Side-chain substitutions in a minibinder for a BPL/LPL catalytic domain

The target was a BPL/LPL catalytic domain-containing protein from Tissierellia, possibly represented here by a single domain. The binder was a largely helical protein of 70 residues.

Target sequence: MIFIENNSNDIFFNLALEEYIFEKFKDDDIFMLWINSPVVVIGKHQNLIEEVNMKYCNENNIKIARRLSGGGTVFHDLGNLNYSIITNTKGDTQINFKEFLKPVYKALKNLKIDVSISNRNDLKLYDKKICGHSEFVRKKRVLHHGCILFDTDLINLKGALNVKKKKIISNSAKSVRSEVGNLKELCKLNYDILDFKKILKNEVCKLFLKNSSYELTCSDIENVNKLSKEKYSTIEWIYGQSPKSTVILDDNKNIKMDISSGKIEKVYGDENLKTLIGKYYTYNDILDKFNNSKLSIYKEKIMNML

Starting binder sequence: LSEKIMKKMMKFFLGVKEEEYEKYDPVVELYQYFEQQEGIEEAVNRKKSQLSEEEKKEFNEIIEYLSKFQ

Modelled complex:
């Protein structure tokens, strides 16, 4: 197994690095641990505007990102330890979702952290979710990654993911909510996340016969920065990959907006909304447009939906 | 398992374009989609007018198969 040395806290760099190492090391088992500054990370296929409290994120300096894998929305901060395991499937290629959890599950058990696997394949301790995960599979190559709540700001987590009472119609169903907890508190650990990172690295590496470390070269960093700039940090990736939806401003008057590829595509019930067609449905862009005197009647409604 | 039906489901539920089908494992993508849902029936009901009775039957068979991974 090759461990990738990485100390970046930049979500866009770290997501680009995940894809870069997935493509670079086609035959090796890869392990990486990473920590981000505050960010909401949505799954590849999720509708951003249904999953993210954009107002809360803007007011609290929380970034919004989209990852390569499917699944649900998560919150990362400096108390959240993320892991990536990249491997090839063995022989005939039946996907075994529980097999991907085994390295981290066994490592936590060896640390006397007695986690259980839920029906949704989350890791739980004392009925609290402490680790969620998802996968991306292309042919026989698997990216398995997850986030471990070690000492995460649970107030920001709950606030950034609080999306109740949004009047949005889409094919996307609501995410199932679990009660979350932090390992540091639940296990009364007396060490910080950087110590936990070292400890977890050692326990996962023990499960493999041969281990080495890989330092990113200048060329690696240049390629990752390019991918970060041209894909993961772009509005076309973060907002534009969202499925179609409809934002309802007034159901009784049939005043609504269709969103496609993150942009307002069509408007109904008020001709003044036509000036929004072609604009991205983002917090800053929408707020500025609804300060217009002809649209100001919707400002309170839209602020409650951002 | 019908690869053709799973690709239709990726387009229908996930919005995956036909030119992008080879980028994804349909079992993994559909499983993760349904794992995160309040219920399969709610997702189908949102677009039931767009599906034939044969398509509804085919989708439900794939959905039942995927539920066995839980």
């Amino acid at each position: 197994m090759i461990f990738i040395e990485n100390n970046s806290n930049d979500i866009f760099f770290n997501l680009a690095l995940e894809e870069y190492i997935f493509e670079k090391f086609k035959d090796d088992d890869i392990f990486m641990l990473w920590i981000n500054s505050p960010v909401v990370v949505i799954g590849k296929h999720q509708n951003l505007i249904e999953e993210v409290n954009m107002k809360y994120c803007n007011e609290n300096n929380i970034k919004i990102a989209r990852r390569l894998s499917g699944g649900g929305t998560v919150f990362h901060d400096l108390g959240n330890l993320n892991y990536s395991i990249i491997t090839n499937t063995k022989g005939d290629t039946q996907i075994n979702f529980k097999e991907f959890l085994k390295p981290v599950y066994k490592a936590l058990k060896n640390l006397k952290i007695d986690v259980s696997i839920s029906n949704r394949n989350d890791l739980k301790l004392y009925d609290k979710k402490i680790c969620g995960h998802s996968e991306f599979v292309r042919k026989k190559r698997v990216l398995h990654h997850g986030c471990i709540l070690f000492d995460t700001d649970l107030i920001n987590l709950k606030g950034a993911l609080n999306v109740k009472k949004k009047k949005i119609i889409s094919n996307s169903a609501k995410s199932v909510r679990s009660e979350v907890g932090n390992l540091k508190e639940l296990c009364k650990l007396n060490y910080d996340i950087l110590d936990f990172k070292k400890i977890l690295k050692n326990e996962v590496c023990k499960l493999f016969l041969k281990n080495s470390s890989y330092e990113l070269t200048c060329s690696d960093i240049e390629n990752v920065n390019k991918l970060s700039k041209e894909k993961y940090s772009t509005i076309e990736w973060i907002y534009g990959q969202s499925p179609k939806s409809t934002v309802i401003l007034d159901d009784n008057k049939n005043i609504k907006m269709d969103i496609s590829s993150g942009k307002i595509e069509k408007v109904y019930g008020d001709e003044n909304l036509k000036t929004l067609i072609g604009k991205y449905y983002t917090y800053n862009d929408i707020l500025d447009k609804f300060n217009n005197s002809k649209l100001s009647i919707y400002k309170e409604k839209i602020m409650n939906m951002l | 398992l019908s690869e053709k039906i799973m690709k239709k489901m990726m387009k229908f539920f996930l919005g995956v374009k036909e030119e992008e089908y080879e980028k994804y494992d349909p079992v993994v993508e559909l499983y993760q989609y349904f794992e995160q849902q309040e219920g399969i029936e709610e997702a189908v009901n949102r677009k039931k007018s767009q599906l034939s009775e044969e398509e509804k039957k085919e989708f439900n068979e794939i959905i039942e198969y995927l539920s066995k991974f839980q």

The site on the target included a strand running from His133 to Arg138, a hydrophobic patch at Ile95 and Phe97, and loops around His45, Gly71, Arg120 and Ala173. All structures and binding outcomes here are computed predictions, with no measured affinities behind them. Each round applied its substitutions to the running best, initially the starting binder. Residues belong to the binder unless identified as the target's.

1. The first round combined Leu14His, Gln32Arg and Phe69His. Leu14 had rested against the target's His45 and Phe69 against its Phe97, while Gln32 hydrogen-bonded to the backbone of its Glu135. With these substitutions applied, predicted binding was greatly reduced, and the starting design was kept. The variant could not be placed reliably on the target. Replacing hydrophobic side chains with polar histidines may have been costly, as may the longer, charged arginine.

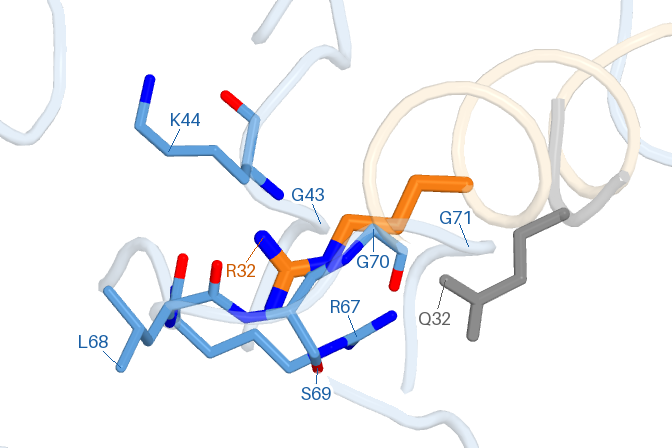
Gln32Arg, overlaid on the earlier pose near the target's Lys44, Arg67 and Gly70, with the old side chain gray, the new one orange and target residues blue. Throughout, dashed lines are the polar contacts of just the one model drawn; only those that persist from model to model count as bonds in the text.

2. Gln36Lys and Arg46Lys came next. Gln36 had lain against the target's Gly71 and Gly72, and Arg46 had hydrogen-bonded to the backbone of its Ser172. The variant was predicted to underperform the running best by a wide margin and was dropped. No dependable pose emerged. Lysine may be a poor stand-in for arginine's broad hydrogen-bonding group, and at position 36 it brought a charge that would be costly to bury.

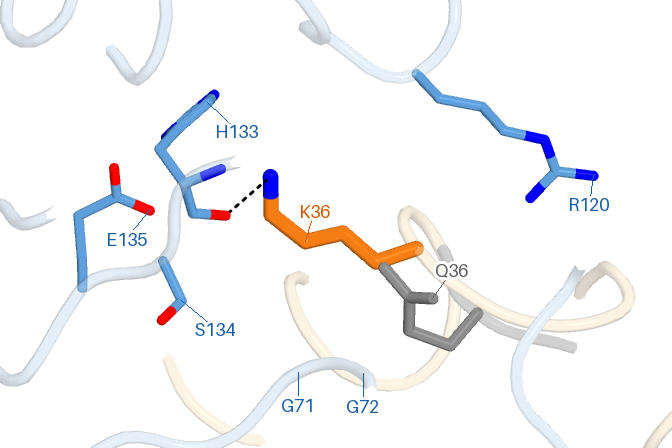
Gln36Lys beside the target's Gly71, Gly72, Arg120 and His133.

3. The Val28Ser, Phe69Tyr variant was built from the running best. Val28 had nestled among the target's Ile95, Phe97, Glu135 and Val137, with Phe69 also touching that Phe97. The variant was predicted to be much the weaker binder and was discarded. Its position on the target was again uncertain. Both substitutions introduced hydroxyl groups at a largely nonpolar patch, which probably suited them poorly.

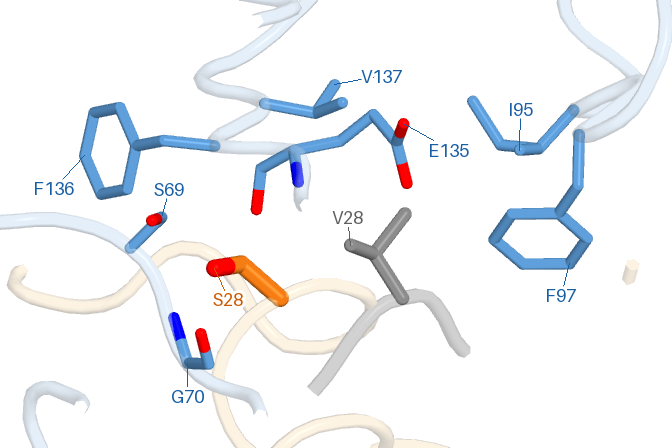
Val28Ser, overlaid on the earlier pose among the target's Ile95, Phe97, Glu135 and Val137.

4. This round paired Asp25Asn with Glu35Tyr. Asp25, in a loop, had formed a backbone-to-backbone hydrogen bond with the target's Val137, and Glu35 had hydrogen-bonded to the target's Arg120 and Asn121. With the pair applied, binding was presumably enhanced, and the variant became the running best. Asn25 preserved the backbone bond, whereas Tyr35 only grazed the target's Asn119 and Arg120. Tyr33 now met the target's Ala173 and Glu38 engaged its Arg120 and Ser178, although Gln36 left the target's glycines and Tyr31 lost a bond to its Asn121. This rearrangement may explain the gain, but neither substitution could be credited alone.

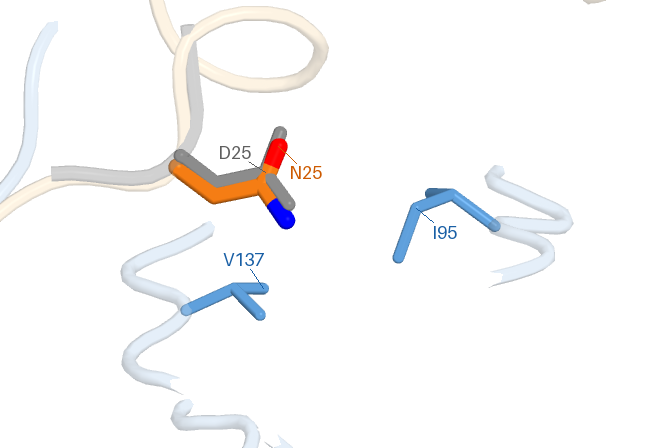
Asp25Asn next to the target's Ile95 and Val137.

5. Val16Pro and Glu22Ile altered residues that had only brushed the target, at its His45 and Arg138 respectively. The variant was predicted to fall far short of the running best and was set aside. Pro16 remained marginal, and Ile22 made no lasting contact. Elsewhere, Tyr24 traded its hydrogen bond with the target's Lys44 for one to the backbone of its Leu68, Glu38 lost its new contacts, and Arg46 approached the target's like-charged Lys174. The damage appeared indirect, perhaps because proline restricted the loop preceding Tyr24.

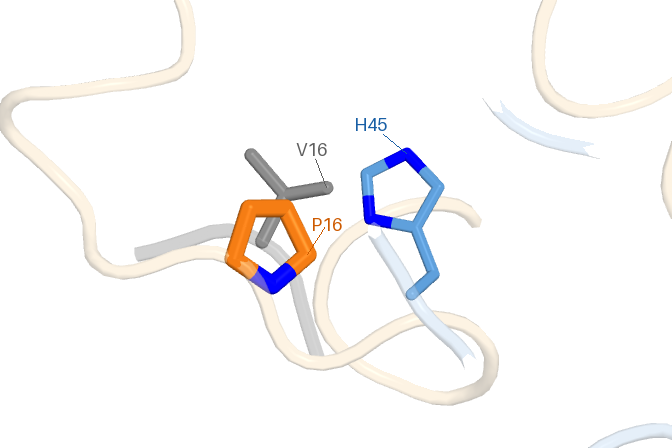
Val16Pro near the target's His45.

6. The next variant carried Tyr35Phe, Gln37Met and Ile62Thr. Tyr35 had skimmed the target's Asn119 and Arg120, Gln37 by now lay against its Gly71, and Ile62 had no regular target contact. The variant was predicted to be the stronger binder, and all three substitutions were carried forward. Met37 kept the glycine contact and added a backbone hydrogen bond to the target's Arg120, while Glu38 paired backbones with the target's Val176. Phe35 stayed peripheral and Thr62 remained off the interface. Flexible methionine plausibly fitted the exposed backbone of the glycine loop, though its effect was not isolated.

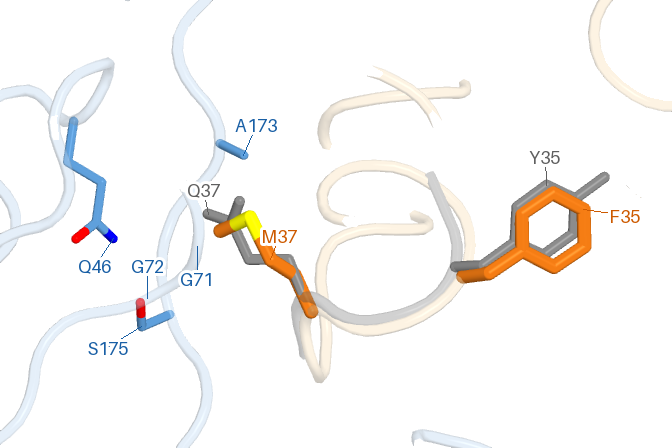
Gln37Met and Tyr35Phe, with the target's Gln46, Gly71, Gly72 and Ala173.

7. Val28Asn, Met37Asn and Gly39Trp followed. Val28 had occupied the hydrophobic patch, Met37 had touched the target's Gly71 and Arg120, and Gly39 had lightly met its Arg120, Lys174 and Val176. With these applied, predicted binding dropped sharply, and the running best stood. Asn28 hydrogen-bonded to the backbone of the target's Glu135 but lost its Ile95 and Phe97, and Asn37 made only glancing contact. Trp39 spread along the target's Ala173 to Val176, while Glu38 lost its backbone pairing there. As in round 3, a polar residue at position 28 was a likely liability.

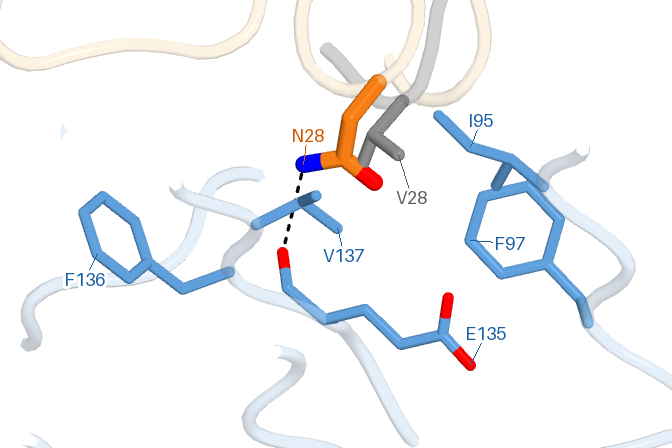
Val28Asn among the target's Ile95, Phe97, Glu135 and Val137.

8. This round combined Asn25Asp, Gln36Lys and Gly39Glu. Asn25 had paired with the target's Val137, Gln36 now hydrogen-bonded to its Asn121, and Gly39 had skirted its Lys174 and nearby residues. The variant was predicted to underperform the running best badly and was rejected. Asp25 retained the pairing, Lys36 bonded to the target's His133 instead, and Glu39 scarcely reached the target's Lys174. The contacts did not explain so large a loss, although lysine at position 36 and replacement of Gly39 had each appeared in an earlier poorly ranked variant.

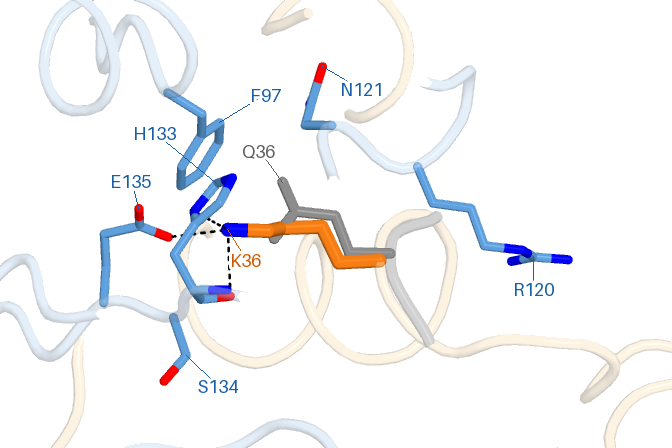
Gln36Lys near the target's Arg120, Asn121 and His133.

9. The Gln32Trp, Met37Ser, Phe69Tyr variant was then built. Gln32 had bonded to the backbone of the target's Glu135, Met37 had contacted its Gly71 and Arg120, and Phe69 had leaned on its Ile95 and Phe97. The variant was predicted to be by far the weaker binder and was not kept. Trp32 pressed against the target's Phe97, His133 and Ser134 and bonded to its Glu135, while Tyr69 kept the phenylalanine's contacts. Ser37 turned from the glycine loop to the target's Lys174. Serine may have been too short, or tryptophan too bulky, to preserve the fit.

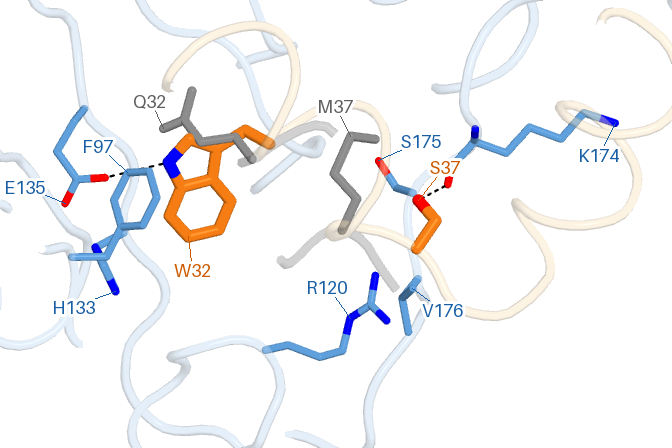
Gln32Trp and Met37Ser, with the target's Phe97, His133, Glu135 and Lys174.

10. Val27Leu, Val28Ile and Met37Trp each enlarged a side chain. Val27 had just reached the target's Phe97, Val28 had sat in the hydrophobic patch, and Met37 had lain on the target's Gly71. With all three applied, predicted binding was strongly reduced, so none was retained. Leu27 reached the target's Ile95, Ile28 kept valine's partners, and Trp37 covered the target's Gln46, Gly71, Gly72 and Ala173. However, Phe69 parted from the target's Phe97, and Arg46 lost a bond to the backbone of its Ser170. The added bulk may have shifted the binder.

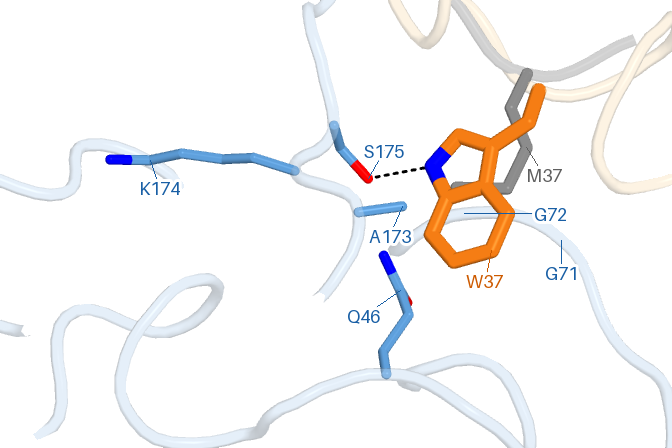
Gln46, Gly71, Gly72 and Ala173 of the target around the binder's Met37Trp.

11. Ile40Pro, Glu41Gln and Lys47Phe were introduced together. Ile40 had touched the target's Ala173, Glu41 had no consistent partner, and Lys47 had hydrogen-bonded to the backbone of the target's Asn171. The variant was predicted to outperform the running best and replaced it. Pro40 rested on the target's Ser172, while Gln41 and Phe47 made no sustained target contact. Phe12 now engaged the target's Asn171, and Gln32 reached its Gly70. Glu38 left the target's like-charged Asp122 and lost its backbone bond to the target's Val176, and Gln36 released the target's Asn121. Proline may have steadied the loop leading into the fourth helix, but the three effects could not be separated.

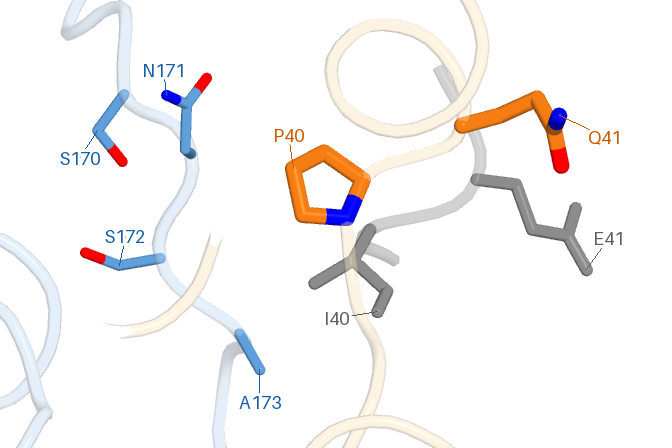
Ile40Pro and Glu41Gln beside the target's Ser170 to Ala173, with the earlier binder overlaid on the new pose.

12. The next variant contained Lys23Gln, Phe35Tyr and Gln70Lys. Lys23 had brushed the target's Phe136 to Arg138, Phe35 now bonded through its backbone to the target's Arg120, and Gln70 had lightly touched the target's Lys98, Asn119 and Asn121. The variant was predicted to be neither stronger nor weaker, and the running best stayed. Gln23 gained a backbone hydrogen bond to the target's Arg138, Tyr35 kept the existing one, and Lys70 remained marginal. These side chains probably mattered little at the interface's edge.

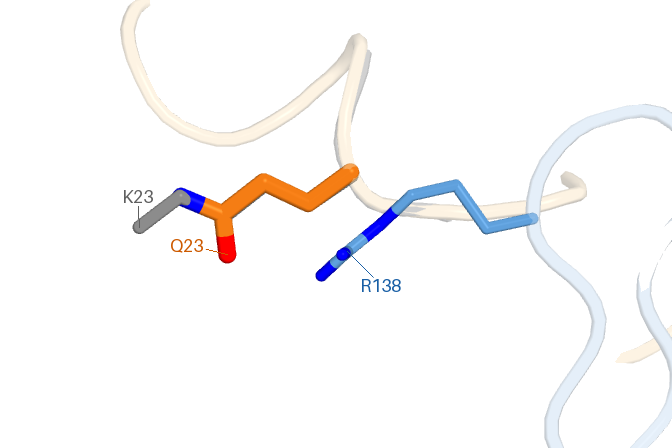
Lys23Gln beside the target's Arg138.

13. Val27Ile, Met37Glu and Gln41Glu followed. Val27 now touched the target's Ile95, Met37 spanned its Gln46, Gly71, Gly72, Ala173 and Lys174, and Gln41 had no target partner. With these applied, binding was presumably maintained, and the running best was unchanged. Ile27 and Glu41 made no persistent contact, and Phe69 left the target's Ile95. Glu37 stayed against the glycines and hydrogen-bonded to the backbone of the target's Gly72 and Val176. Length and flexibility thus seemed more important than hydrophobicity at position 37.

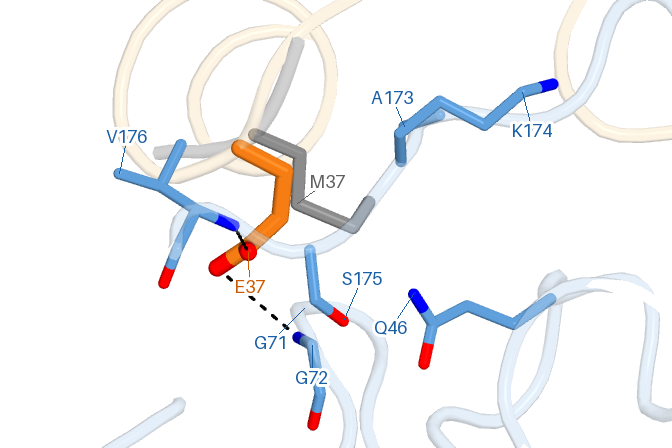
Met37Glu among the target's Gly71, Gly72, Lys174 and Val176.

14. Phe13Asp, Tyr65Asp and Phe69Met each replaced an aromatic residue. Phe13 had grazed the target's Asn171 and Ser172, Tyr65 had grazed its Gln94, and Phe69 had rested on its Ile95. The variant was predicted to trail far behind the running best and was discarded. No reliable complex was obtained. The aspartates may have destabilized the binder's own helices, and methionine may have covered the hydrophobic patch less well.

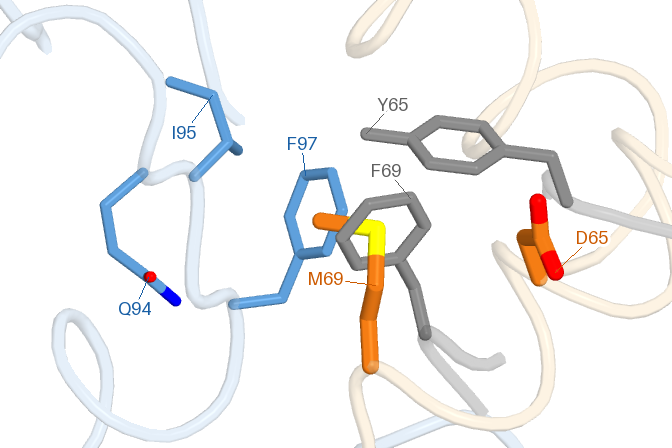
Phe69Met and Tyr65Asp near the target's Gln94, Ile95 and Phe97.

The best design overall came from round 11. It carried Asp25Asn, Glu35Phe, Gln37Met, Ile40Pro, Glu41Gln, Lys47Phe and Ile62Thr, had a confidently modelled interface, and was predicted to bind far better than the starting design.

Final binder sequence: LSEKIMKKMMKFFLGVKEEEYEKYNPVVELYQYFFQMEGPQEAVNRFKSQLSEEEKKEFNETIEYLSKFQ

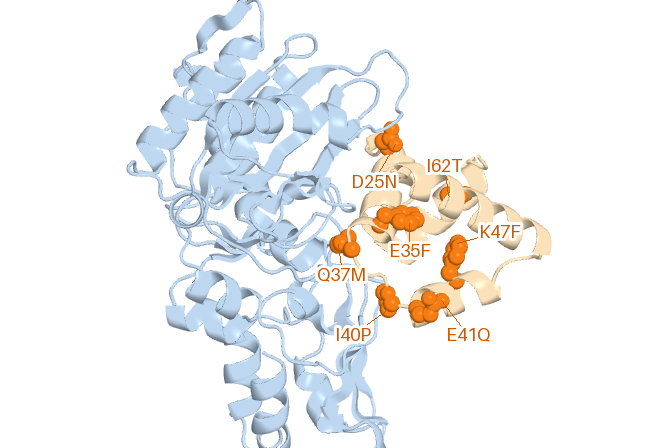
The whole final complex, with the target pale blue, the binder pale orange and side chains that differ from the start as orange spheres.

Because substitutions always came in groups, the preferences at single positions remained inferences. The predictions favored hydrophobic cover for the target's Ile95 and Phe97, supplied by a compact Val28 together with Val27, Tyr31 and Phe69. Along the target's strand, they favored Asn25 paired with its Val137 and Gln32 bonded to the backbone of its Glu135. Leu14, Tyr24 and Glu29 held the target's His45, while Phe12, Tyr33, Pro40 and Arg46 engaged its loop from Ser170 to Ala173. Position 37 suited a long, flexible side chain such as methionine or glutamate against the target's glycines, and position 35 accepted phenylalanine or tyrosine. The features to avoid, on these predictions, were polar residues at 28, bulkier residues at 32, lysine at 36, short or very bulky residues at 37, and replacement of Gly39 or Phe69.